The target is a regulator of ribonuclease activity B domain-containing protein from Flavobacteriaceae.

Target sequence: MDNELQEHLERNEQMWKIWEERGVNSETELTVNFHFYAAKKDRMQLLVDELKAEEMVFRVKETRTLLFFKGWQIETDITQKWSLPLLQAKMGWMLVLARQTDVSLEGCGAVMPK

Starting minibinder sequence: MSLKELIKALKEAMAEDPEMAARFKRFRKPLEELFSEEEIYLILKNLLDDAKMKREEKRREEER

Modelled complex:
Amino acid sequence: MDNELQEHLERNEQMWKIWEERGVNSETELTVNFHFYAAKKDRMQLLVDELKAEEMVFRVKETRTLLFFKGWQIETDITQKWSLPLLQAKMGWMLVLARQTDVSLEGCGAVMPK
Amino acid sequence: MSLKELIKALKEAMAEDPEMAARFKRFRKPLEELFSEEEIYLILKNLLDDAKMKREEKRREEER
Repeated sequence: MDNELQEHLERNEQMWKIWEERGVNSETELTVNFHFYAAKKDRMQLLVDELKAEEMVFRVKETRTLLFFKGWQIETDITQKWSLPLLQAKMGWMLVLARQTDVSLEGCGAVMPK
Repeated sequence: MSLKELIKALKEAMAEDPEMAARFKRFRKPLEELFSEEEIYLILKNLLDDAKMKREEKRREEER
């Protein structure tokens, strides 16, 4: 598969089916978190600046790969009522942010309602 | 659906959704510079699918 966006959209579709099986529908308020990874601090900071400009909630965690390499995990949370088309539209915008700042879009997930 | 038809439908949807219009305007240049035509099509199609679903939901609420 040569299309990074298509791979994310396919994973999201599979996740959405699981979410529906667990009771999520168009009226469910759900927090979806989007995951990014930056290998360079200046790129992490660029993404953080963009997230601040969008007034998004985010967290940054420094991580170390195997002894020598520093990296940064960036997560942003969006709490709202979701649909699959809305999730896929938001995934597209997250990929735009990632490519503008030269960070990786790792994927997204959700905390299931009780 | 052709890309031209997709853009026409999106312009109609953006007239009813100023937030979507503003976001599209902001990201048009990155889309043109950093994405393939196929990727752009997918992003715009998902945007249209979302807009259609929101319009259908609003219509059902008005019928109650």

All structures and binding outcomes here are predicted by computation rather than measured.

Is binding gained or reduced with L34F+I43L+L47N?

Result: Greatly reduced, by prediction. In the parent, binder Leu34 touches target Arg99 and Gln100, Ile43 meets target Leu5 and Gly92, and Leu47 rests on target Trp93. The mutant cannot be placed reliably. Polar asparagine may suit the tryptophan ring poorly, but its effect is not isolated.

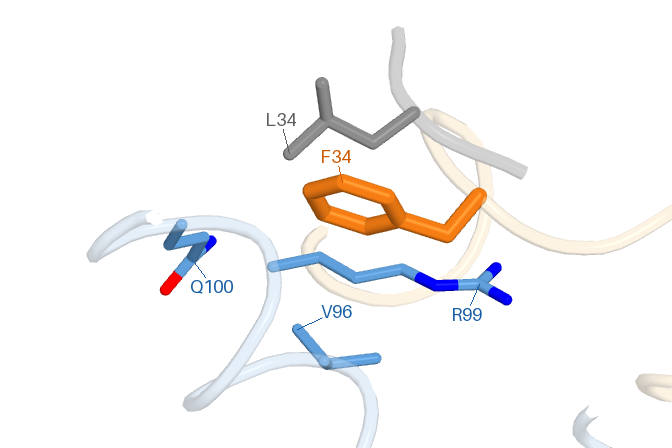
L34F beside target Val96, Arg99 and Gln100, with the old side chain gray, the new one orange and target residues blue. Only one of the repeated predictions is pictured each time, with dashes for its possible hydrogen bonds; a bond that most other predictions lack is treated as absent in the text.

How does D50E rate as a modification to the binder?

Result: Harmful to predicted binding, most likely. Binder Asp50 lies against target Pro85 and Leu86, while the longer glutamate meets Leu86 and Ala89. Contacts elsewhere disappear, including binder Asp49 with target Pro85, which may outweigh the added reach.

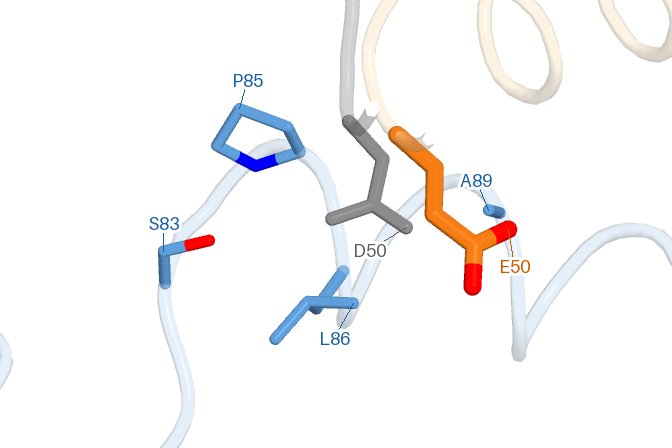
D50E with target Pro85, Leu86 and Ala89.

Does F27R sacrifice binding strength?

Result: Yes, much of the predicted strength is sacrificed. Binder Phe27, in helix 2, covers target Trp93, Val96, Leu97 and Gln100. Arginine adds a hydrogen bond to Gln100 but leaves Leu97, and binder Arg26 loses its salt bridge to target Glu50. An unpaired charge on this largely hydrophobic patch is probably costly.

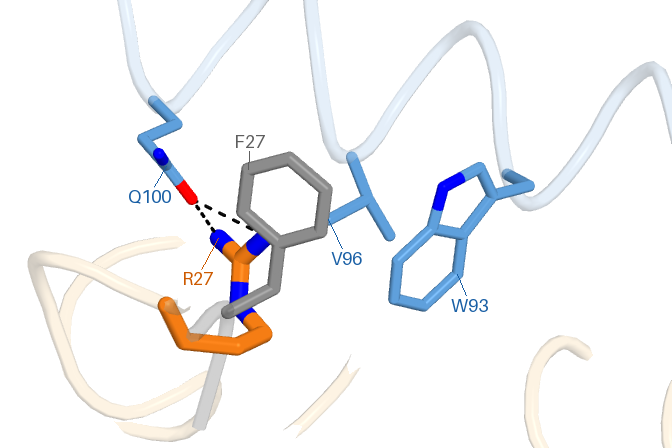
F27R with target Trp93, Val96 and Gln100, the parent laid onto the new pose.

Quick check on R23S+F27R+D50E: gain, loss, or wash?

Result: A predicted gain, and this mutant becomes the parent. The old binder Arg23 pairs with target Glu54 but sits near the target's positive Lys90; serine instead hydrogen-bonds to target Glu54 and Trp93. Binder Arg27 now forms salt bridges with target Glu50 and Glu54, lies along Trp93, Val96 and Leu97, and hydrogen-bonds to Gln100. The binder's own Glu50 again meets target Leu86 and Ala89.

Two of these mutations are harmful alone, so context matters. Shrinking residue 23 plausibly lets Arg27 reach the acids that balance its charge, although R23S is not tested by itself.

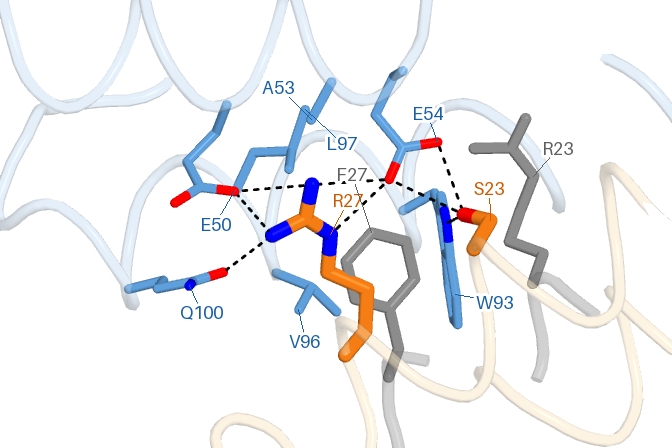
F27R and R23S with target Glu50, Glu54, Trp93 and Gln100.

Would P30V+F35A+E38R tighten or loosen the grip on the target?

Result: Loosen it sharply, the prediction says, leaving no dependable bound structure. In the parent, Pro30 touches target Gln100, loop residue Phe35 covers target Leu95, Val96 and Arg99, and Glu38 has no lasting partner. Removing the aromatic ring could leave a gap, though the other mutations may contribute.

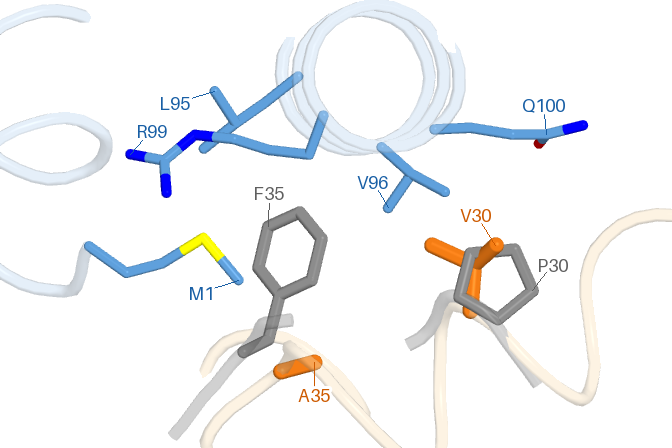
F35A and P30V with target Leu95, Val96, Arg99 and Gln100.

Is binding gained or reduced with R27K+E39V+L47I?

Result: Predicted binding is much reduced. Binder Lys27 holds none of arginine's contacts, and neighbouring Arg28 takes up target Glu50 and Glu54. Binder Val39 still touches target Leu5 but cannot form glutamate's salt bridge to Arg99, while binder Ile47 stays on target Trp93. Charge alone may be insufficient at position 27, but the blame cannot be divided.

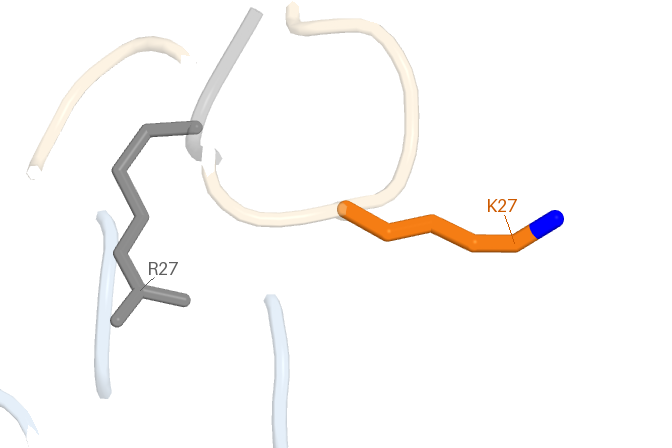
R27K, the parent laid onto the new pose, with no target residue near enough to draw.

How would you rate L47G for its effect on binding?

Result: Very harmful, most likely, going by the prediction. Binder Leu47, in helix 3, leans on target Trp93, and with glycine there no convincing complex emerges. Glycine removes the hydrophobic side chain and tends to destabilize helices, so both packing and fold may suffer.

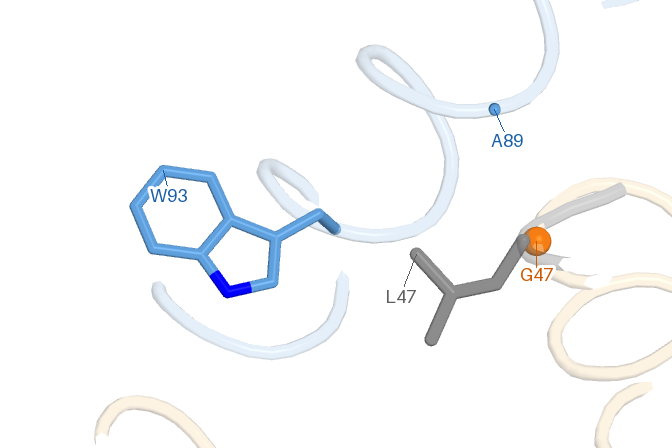
L47G with target Ala89 and Trp93.

Does L42V+L44I+N46I sacrifice binding strength?

Result: Yes, computed strength falls steeply. The parent's Leu42 meets target Leu5 and Leu9, Leu44 only grazes target Trp93, and Asn46 sits against target Gln88 and Ala89. The mutant's placement is uncertain. All three new side chains branch close to the backbone, which could strain helix 3 or spoil its fit.

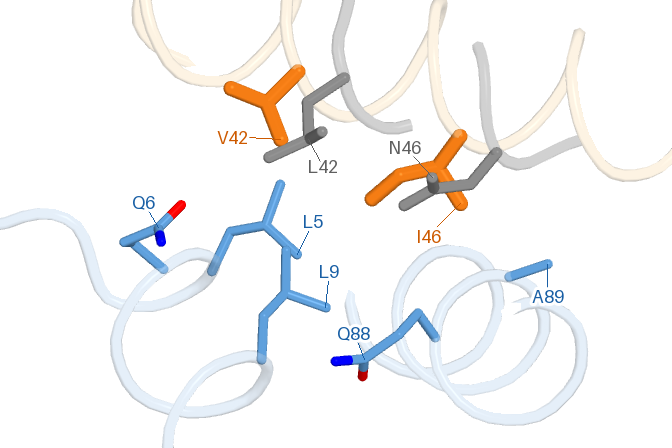
N46I and L42V with target Leu5, Leu9, Gln88 and Ala89.

Quick sanity check on R26Q+E39V+L42A: gain, loss, or wash?

Result: A large predicted loss. In the parent, Arg26 pairs with target Glu54 and hydrogen-bonds to the backbone of target Ala53, Glu39 pairs with target Arg99, and Leu42 covers target Leu5 and Leu9. The mutant has no trustworthy pose, perhaps because it gives up complementary charges and hydrophobic bulk together.

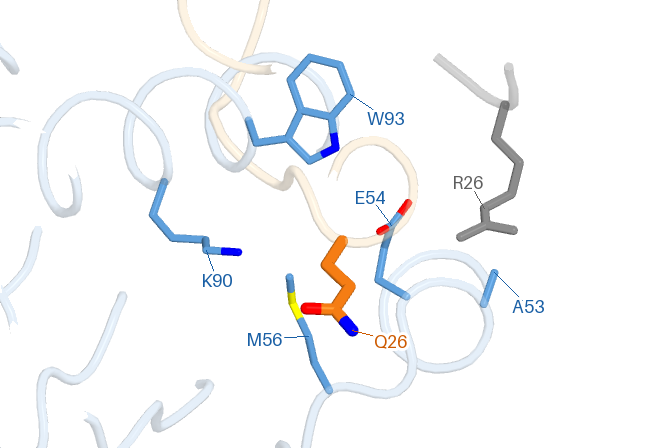
R26Q with target Ala53, Glu54 and Trp93, the mutant laid onto the parent's pose.

Would R27Y tighten or loosen the binder's grip?

Result: Loosen it considerably, as modelled. Tyrosine keeps contact with target Trp93 and Val96 and hydrogen-bonds to Glu54, but cannot reproduce arginine's salt bridges. Binder Ser23 also loses its hydrogen bonds. In this parent, the site seems to favor arginine's combination of a long stem and a broad, charged tip.

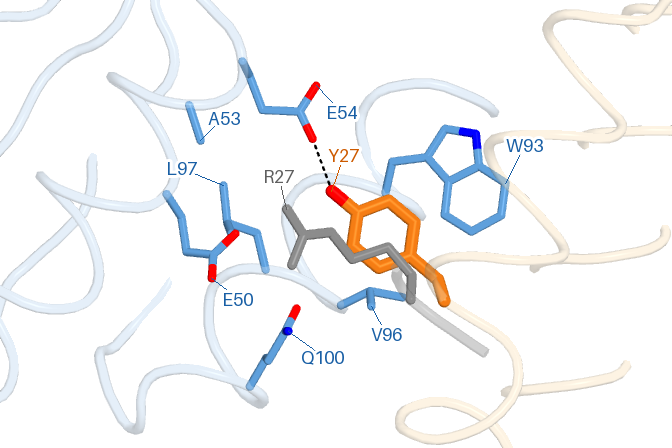
R27Y with target Glu50, Glu54, Trp93 and Val96.

Is binding gained or reduced with M53I?

Result: Gained, by prediction, and the mutation is carried into the new parent. Like methionine, binder Ile53 in helix 3 rests on target Pro85 and Leu86. The new contact lies a turn away, where binder Glu50 forms a salt bridge with target Lys90. The more rigid isoleucine may settle this stretch into a position that allows the pairing.

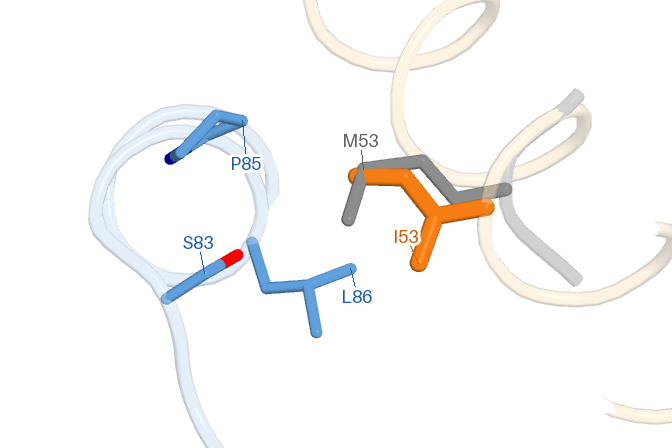
M53I with target Ser83, Pro85 and Leu86.

How does M20Y rate as a change to the binder?

Result: Most likely very harmful to modelled binding. Neither side chain at this helix 2 position steadily touches the target, so direct contacts do not explain it. Binder Ser23 and Arg26 lose hydrogen bonds to target Trp93 and Ala53, while binder Arg28 engages target Glu50, Glu54 and Trp93. The bulky ring may reposition the helix.

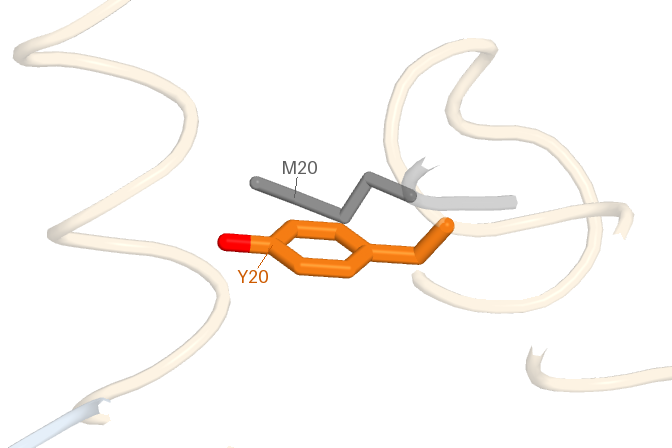
M20Y, with no target residue close enough to show.

Does M20Y+L42Q+L47G sacrifice binding strength?

Result: Yes, a great deal of predicted strength goes. The binder shifts on the target: its Gln42 keeps target Leu5 but loses Leu9, its Gly47 leaves target Trp93 and merely brushes Ala89, and its Tyr20 finds no stable partner. M20Y and L47G each do damage alone, so the cost of L42Q is unknown.

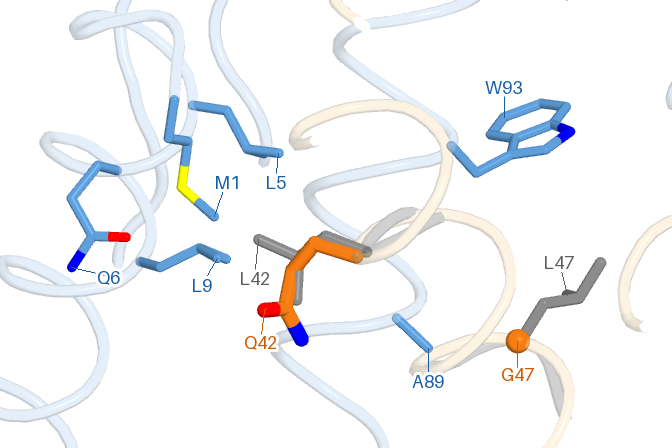
L42Q and L47G with target Leu5, Leu9, Ala89 and Trp93.

Is P30A+L47A+K58R a gain, a loss, or a wash?

Result: A predicted loss. Binder Ala30 and Ala47 still touch target Gln100 and Trp93 respectively, and position 58 has no steady contact before or after. Hydrogen bonds from binder Ser23 to target Trp93 and binder Arg26 to target Ala53 vanish. Alanine may preserve only part of leucine's packing, though no mutation is isolated here.

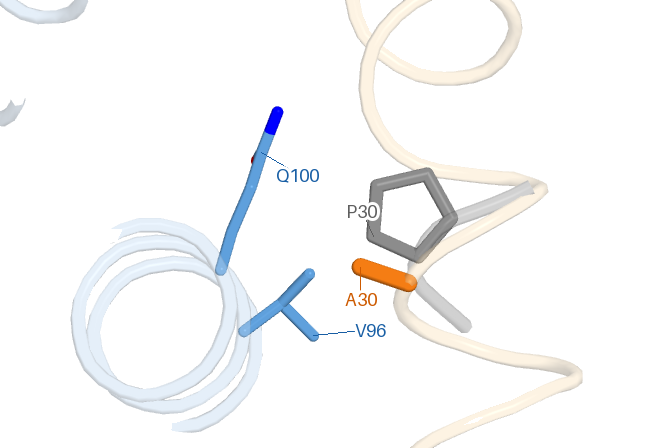
P30A with target Val96 and Gln100.

Would E50K tighten or loosen the hold on the target?

Result: It is expected to loosen it greatly. Binder Lys50 retains the contacts with target Leu86 and Ala89, but the salt bridge to target Lys90 gives way to neighbouring positive charges. Repulsion is the likely cause, and hydrogen bonds from helix 2 are lost as well.

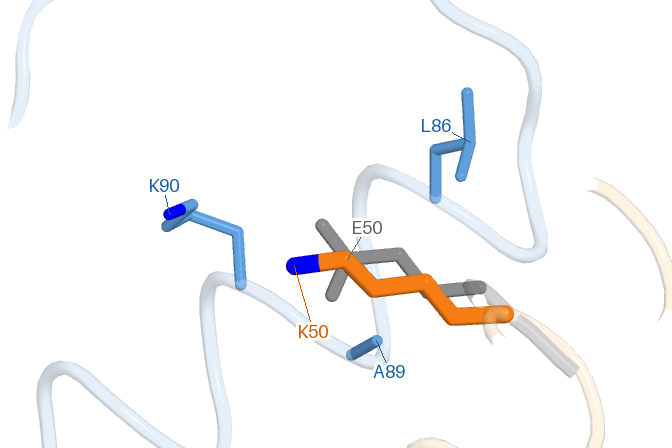
E50K with target Leu86, Ala89 and Lys90.

Is binding gained or reduced with S2T+K11E+S23Q?

Result: Sharply reduced, as computed. Binder positions 2 and 11 make no lasting target contact in either form. Binder Gln23 keeps serine's hydrogen bond to target Trp93 and presses against the ring, but drops the bond to Glu54, while binder Arg26 leaves target Ala53. A larger residue 23 may crowd this corner, though the other mutations could act indirectly.

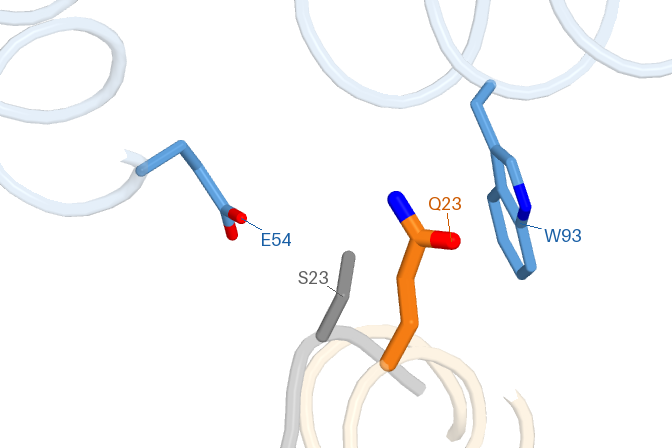
S23Q with target Glu54 and Trp93.

How would you rate P30V+L34F+F35M for binding?

Result: Very harmful, most likely, according to the prediction. The mutated positions keep their partners, with binder Met35 still on target Leu95, Val96 and Arg99. Binder Val30 even adds target Trp93, and Phe34 adds target Gln100. However, binder Ser23 loses its hydrogen bonds to target Glu54 and Trp93, suggesting that repacking around the loop disturbs the fit farther along helix 2.

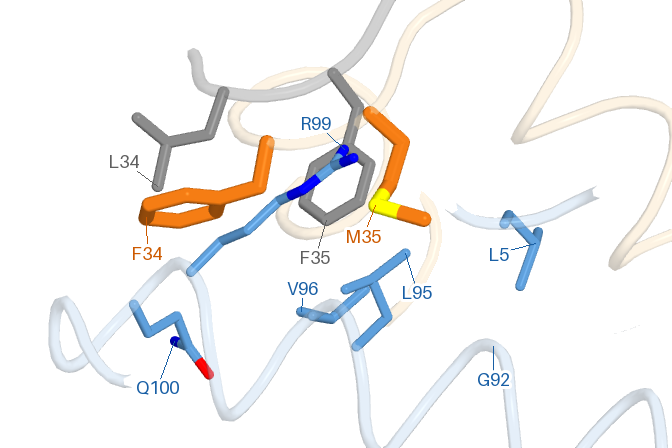
F35M and L34F with target Leu95, Val96, Arg99 and Gln100.

The best design carries R23S+F27R+D50E+M53I. It is predicted to bind far better than the starting binder, and its interface is modelled with confidence.

Final sequence: MSLKELIKALKEAMAEDPEMAASFKRRRKPLEELFSEEEIYLILKNLLDEAKIKREEKRREEER

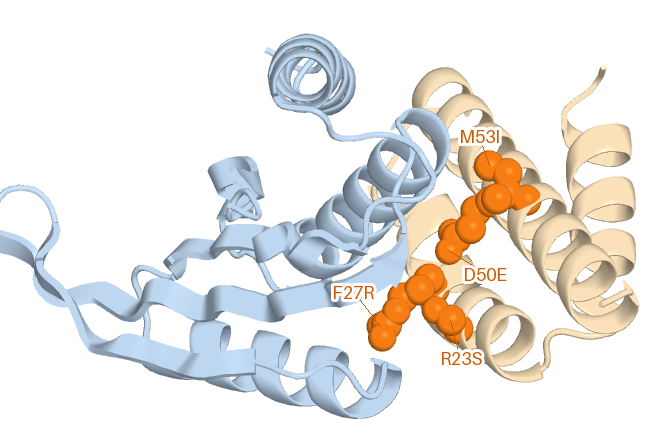
The whole final complex, with the target pale blue, the binder pale orange and side chains that differ from the start as orange spheres.

The predictions favor a binder that covers the target's hydrophobic surface and pairs the charges around it. Binder Leu31, Phe35, Ile43 and Leu47 supply nonpolar bulk around target Trp93 and Val96. Leucine at binder position 42 covers target Leu5 and Leu9, and isoleucine is preferred to methionine at 53, against target Pro85 and Leu86.

Arginine at binder position 27 is favored when it can reach target Glu50 and Glu54, as it does with a small serine at 23 and glutamate at 50. Around the rim, binder Arg26 pairs with target Glu54, binder Glu39 with target Arg99, and binder Glu50 with target Lys90.

The predictions disfavor glycine at binder position 47, lysine at 50, tyrosine at 20, and tyrosine in place of a paired Arg27. Shrinking Phe35 or Leu42, neutralizing Glu39 and enlarging Ser23 also look risky, although that evidence comes only from combined mutations.